An antibody Fv against a NifX-family protein

A serine on one of the target's helices stood out at this site: in the starting model, two antibody loops converged on it, one hydrogen-bonding to its backbone. The target was a predicted bacterial Fe-Mo cluster-binding protein of the NifX family. All structures and binding changes here came from prediction, not measurement.

The target sequence was: MKIAISTSGTTLEADLDKRFGRAEKFVIYDLEKDTFEVIDNTQNLNLPQGAGIQAGKTIAGSGAGAIITGHVGPKAYTTLNSADIDIYFAEGGTIKSLVEDFKNNKLTKAEGPDKEGHWS

The starting Fv was: VH: QVQLVQSGAEVKKPGASVKVSCKASGYTSGSNKLNWMRQAPGQGLEWMGWIVMPFGVKTYADKFQGRVTFTLDTSISTAYMELSRLRSDDTAVYYCARLRLTPDTVRSYWGQGTLVTVSS VL: DVVMTQSPLSLPVTLGQPASISCRSSQSLLYRPNNNRLHWYLQKPGQSPQLLIYLASNRASGVPDRFSGSGSGTDFTLKISRVEAEDVGVYYCMQNILSPLTFGQGTKLEIK

HC and LC mark the antibody's heavy and light chains, each numbered sequentially rather than by an antibody scheme. Every candidate was made from the best design so far, called the parent.

The first candidate combined HC F55N and LC Y31I, which, from what the model said, likely diminished binding. HC F55 had rested against target K57 and T79, while LC Y31 had met target M1 and F102 and hydrogen-bonded to D86. No reliable pose emerged. Losing either ring could have cost packing, and isoleucine also lacks tyrosine's hydroxyl.

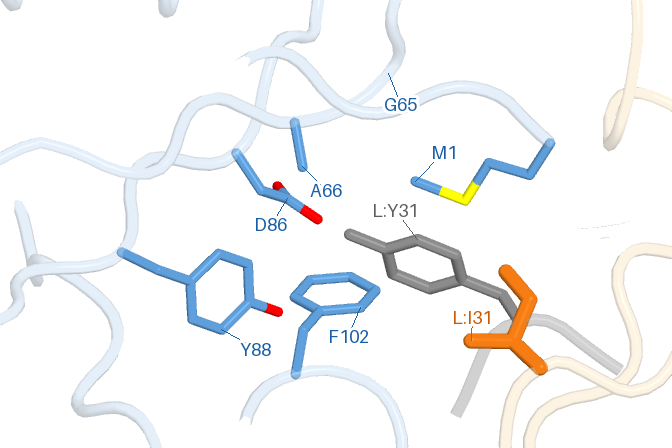
LC Y31I is laid onto the parent's pose near target M1, D86 and F102, with the old side chain gray, the new one orange and target residues blue. In every panel, a dashed line is a polar contact in that particular model; the text goes by what most predictions agree on, which may be fewer bonds.

Under HC V57Y and LC L98W, the predicted interface became weaker. HC V57 had nestled against target K57 and A60, and LC L98 had only grazed target M1. The model could not place this candidate with confidence, so crowding by the larger rings was only a possible explanation.

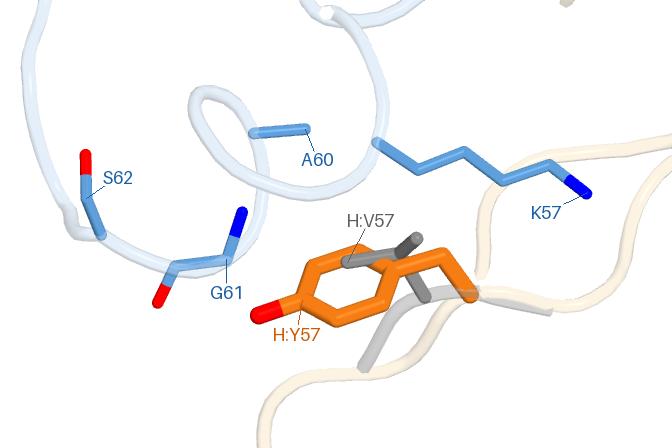
HC V57Y is laid onto the parent's pose beside target K57, A60 and G61.

With HC N32T, computed binding went down. This CDR-H1 asparagine had just brushed target S82, and the threonine's contacts could not be established. So faint a contact did not explain the loss.

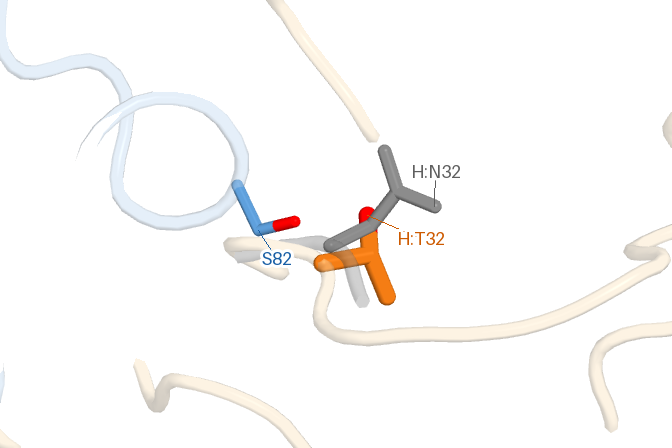
HC N32T is shown beside target S82.

In terms of predicted binding, LC Y31S with LC I97L was a step backward from the parent. Both original residues had leaned on target M1, with the tyrosine also reaching target F102 and D86. The new pose was uncertain. Serine keeps a hydroxyl but probably lacked the reach, though leucine's different branching could also have mattered.

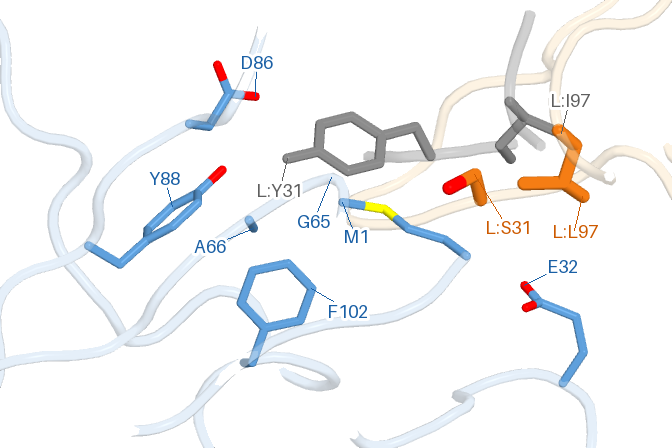
LC Y31S and LC I97L appear with target M1, D86 and F102.

According to the model, HC G30S with HC V57A likely reduced binding. The glycine had made no lasting contact, whereas the valine had covered target K57 and A60. Alanine offers less nonpolar surface there, but without a dependable pose or separate edits, neither change could take the blame.

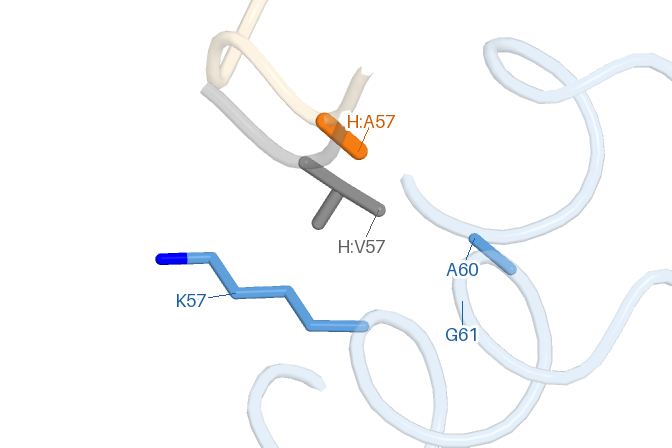
HC V57A is shown against target K57, A60 and G61.

Under HC N32V, the modelled interface weakened. The asparagine's light touch on target S82 gave way to an unresolved pose. Valine and threonine both branch next to the backbone, so their shared result suggested that such branching might disturb this loop.

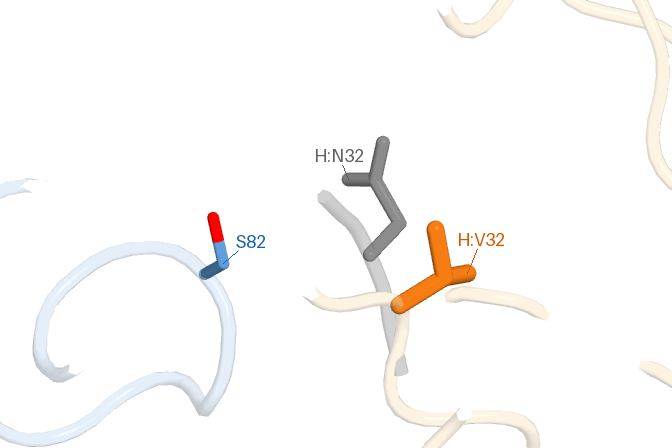
HC N32V appears next to target S82.

With HC P54D and HC F55I, predicted binding went up, and this candidate became the parent. In CDR-H2, the proline had made no stable contact, but the aspartate hydrogen-bonded to target S82. Isoleucine preserved the phenylalanine's packing against target K57 and T79. A new hydrogen-bond acceptor beside a retained nonpolar contact plausibly suited this surface, though neither edit was tried alone.

Other loops adjusted too. HC S31 gained a hydrogen bond to target D84, HC N32 paired backbones with target S82, and HC R100 traded its bonds to target N81 for one to the D84 backbone.

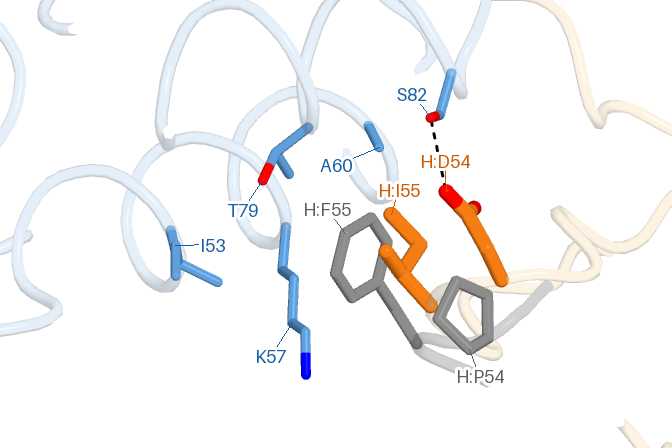
HC P54D and HC F55I appear with target K57, T79 and S82.

For expected binding, HC S31R with HC K33Y was a large step backward. HC S31 had hydrogen-bonded to target D84, and HC K33 had lain against the same residue. No trustworthy pose remained. Arginine might seem a natural partner for aspartate, but the added bulk, or the loss of the lysine, may have upset this closely fitted loop.

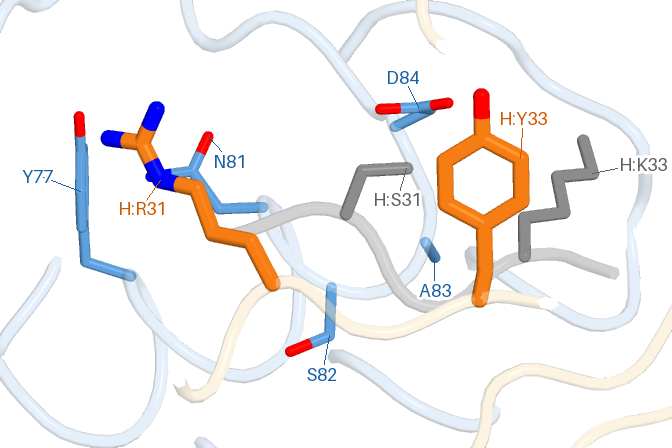
HC S31R and HC K33Y are shown near target N81, S82, A83 and D84.

From what the model said, HC S31G with LC P33D likely had little effect on binding, and the parent stayed. Glycine gave up the serine's bond to target D84, and aspartate lost the proline's packing against target N105. Salt bridges from HC R100 to target D86 and HC D104 to target K109 also disappeared. Perhaps in compensation, HC K33 settled against target A83 and LC Y31 bonded to target D86.

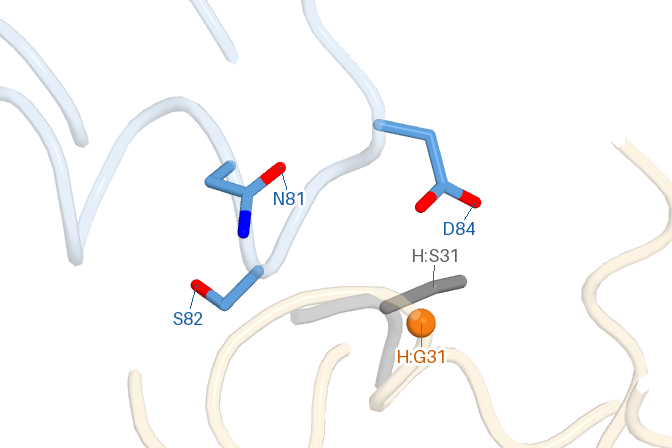
HC S31G appears beside target N81, S82 and D84.

Under HC V57H and LC R37L, the predicted interface became much weaker. The valine had sat against target K57 and A60, while the arginine had only skimmed target M1. The new contacts were unresolved. Histidine, larger and more polar, may have fitted the valine's place poorly, although removing the arginine's charge could also have contributed.

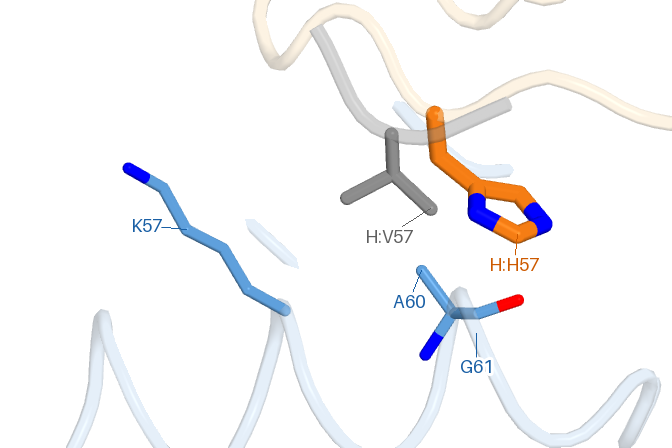
HC V57H is shown with target K57, A60 and G61.

With HC W50I, computed binding fell sharply. The tryptophan had scarcely reached target A60, and the candidate had no convincing pose. Direct contact did not account for so large a drop; the broad ring may instead have supported the surrounding loops.

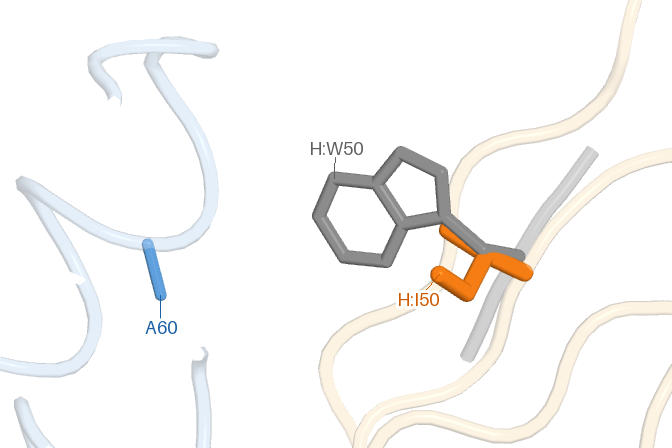
HC W50I appears near target A60.

In terms of modelled binding, HC V57Y with HC D104Y was a major setback. The valine had met target K57 and A60, and the CDR-H3 aspartate had formed a salt bridge with target K109. Neither tyrosine could be placed reliably. Crowding at the helix and loss of the charge pair were both plausible costs.

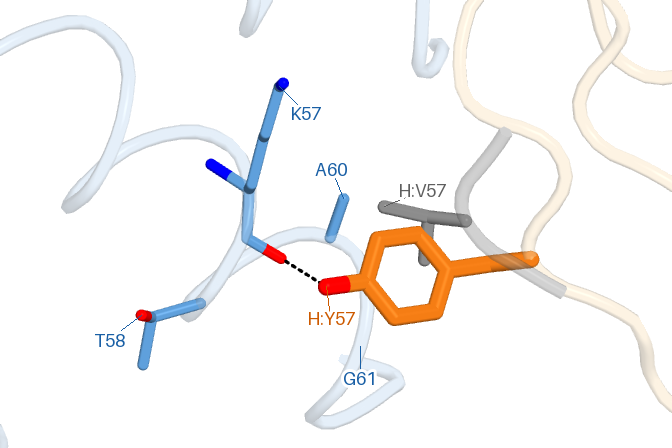
HC V57Y is shown beside target K57, T58, A60 and G61.

The model indicated that HC G30S with LC I97P likely enhanced binding, and both edits were carried forward. The glycine had bonded to target S82 through its backbone, whereas the serine hydrogen-bonded to target N81. Proline, lacking a backbone NH, kept neither the isoleucine's backbone bond to target M1 nor its packing, and LC R37 now lay against that methionine. The new polar bond or a stiffer CDR-L3 might have helped, but the pair left that open.

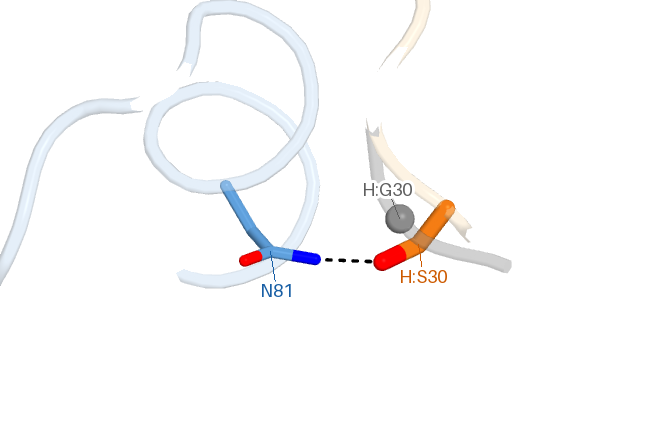
HC G30S appears with target N81.

Under HC S30G and LC R32Y, the computed interface became weaker. Restoring glycine removed the bond to target N81. LC R32 had hydrogen-bonded to target Y88, N105 and the F102 backbone, whereas tyrosine only rested against target L31, F102 and K103. The lost hydrogen bonds on either chain could have explained the decline.

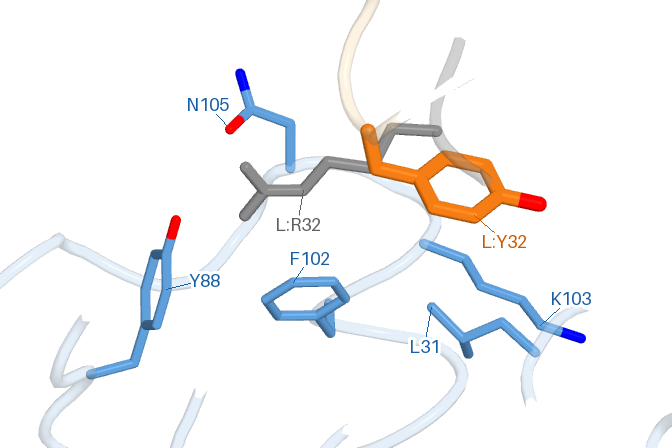
LC R32Y is shown among target L31, Y88, F102, K103 and N105.

With LC P33D alone, predicted binding went down. The proline had grazed target K103, and the aspartate merely brushed target N105. However, LC R32 lost its bond to the target F102 backbone and its packing against N105, and LC R37 slipped off target M1. The rigid proline may have helped position these CDR-L1 arginines.

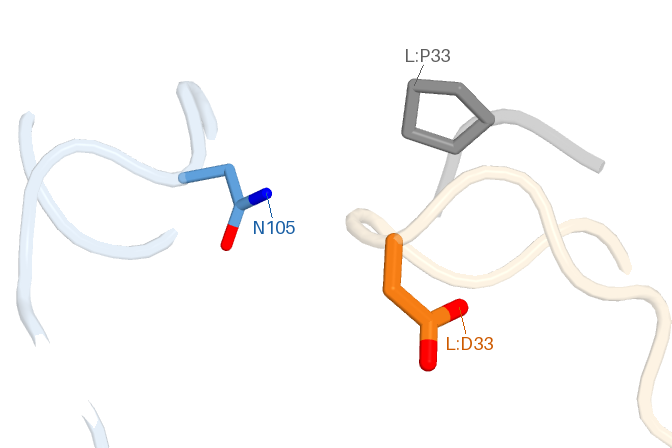
LC P33D appears near target N105, with the parent laid onto the candidate's pose.

In terms of predicted binding, LC L98S was an improvement over the parent, and it was kept. Leucine had pressed against target M1 and E32, while serine made no persistent contact. Across the interface, the HC S30 backbone gained a hydrogen bond to target S82. Removing a greasy side chain from beside a glutamate may have let the Fv settle more comfortably.

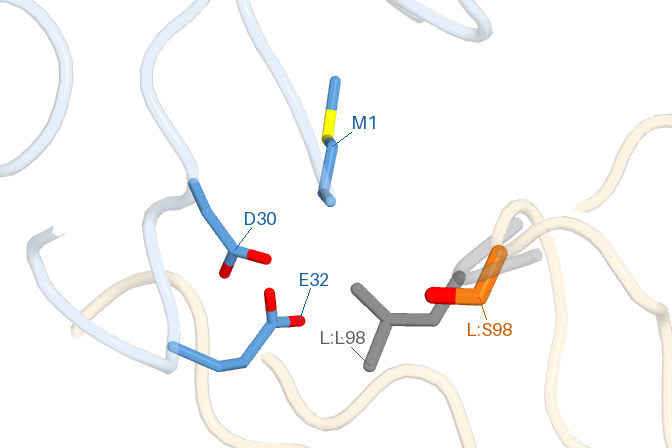
LC L98S is shown with target M1, D30 and E32.

That candidate was the best overall, carrying HC G30S, P54D and F55I together with LC I97P and L98S. Its predicted binding was far better than the starting design's, with moderate confidence in the modelled interface.

Its sequence was: VH: QVQLVQSGAEVKKPGASVKVSCKASGYTSSSNKLNWMRQAPGQGLEWMGWIVMDIGVKTYADKFQGRVTFTLDTSISTAYMELSRLRSDDTAVYYCARLRLTPDTVRSYWGQGTLVTVSS VL: DVVMTQSPLSLPVTLGQPASISCRSSQSLLYRPNNNRLHWYLQKPGQSPQLLIYLASNRASGVPDRFSGSGSGTDFTLKISRVEAEDVGVYYCMQNPSSPLTFGQGTKLEIK

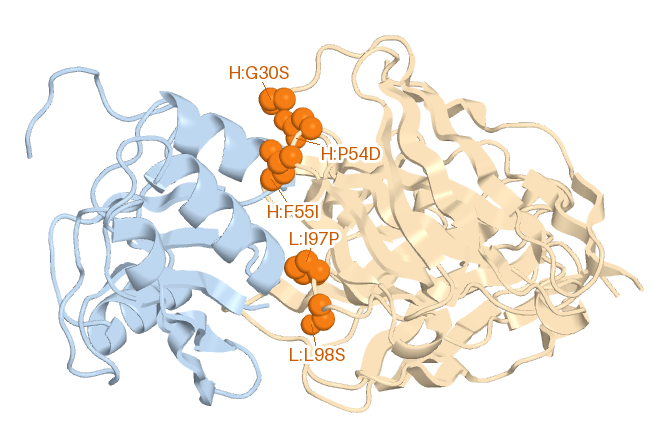
The whole final complex shows the target in pale blue, the Fv in pale orange and the side chains that differ from the start as orange spheres.

What the predictions favored was a polar grip on target N81, S82 and D84. Small hydrogen-bonding side chains at HC S30, S31 and D54 supplied it, alongside the backbones of HC N32 and K33. Next to these, medium-sized nonpolar residues at HC V52, I55 and V57 covered target A83, T79, K57 and A60. Complementary charges paired HC R100 with target D86, HC R107 with target D84, HC D104 with target K109 and LC R37 with target E32. LC Y31 offered a ring to target M1 and L31, and LC R32 offered hydrogen bonds to target F102 and N105.

The predictions also favored a small polar residue at LC 98, and keeping HC W50 and LC P33 despite their slight contacts. They argued against threonine or valine at HC 32. On the less direct evidence of paired edits, they also discouraged replacing HC V57, adding bulk to CDR-H1, and giving up LC Y31 or LC R32.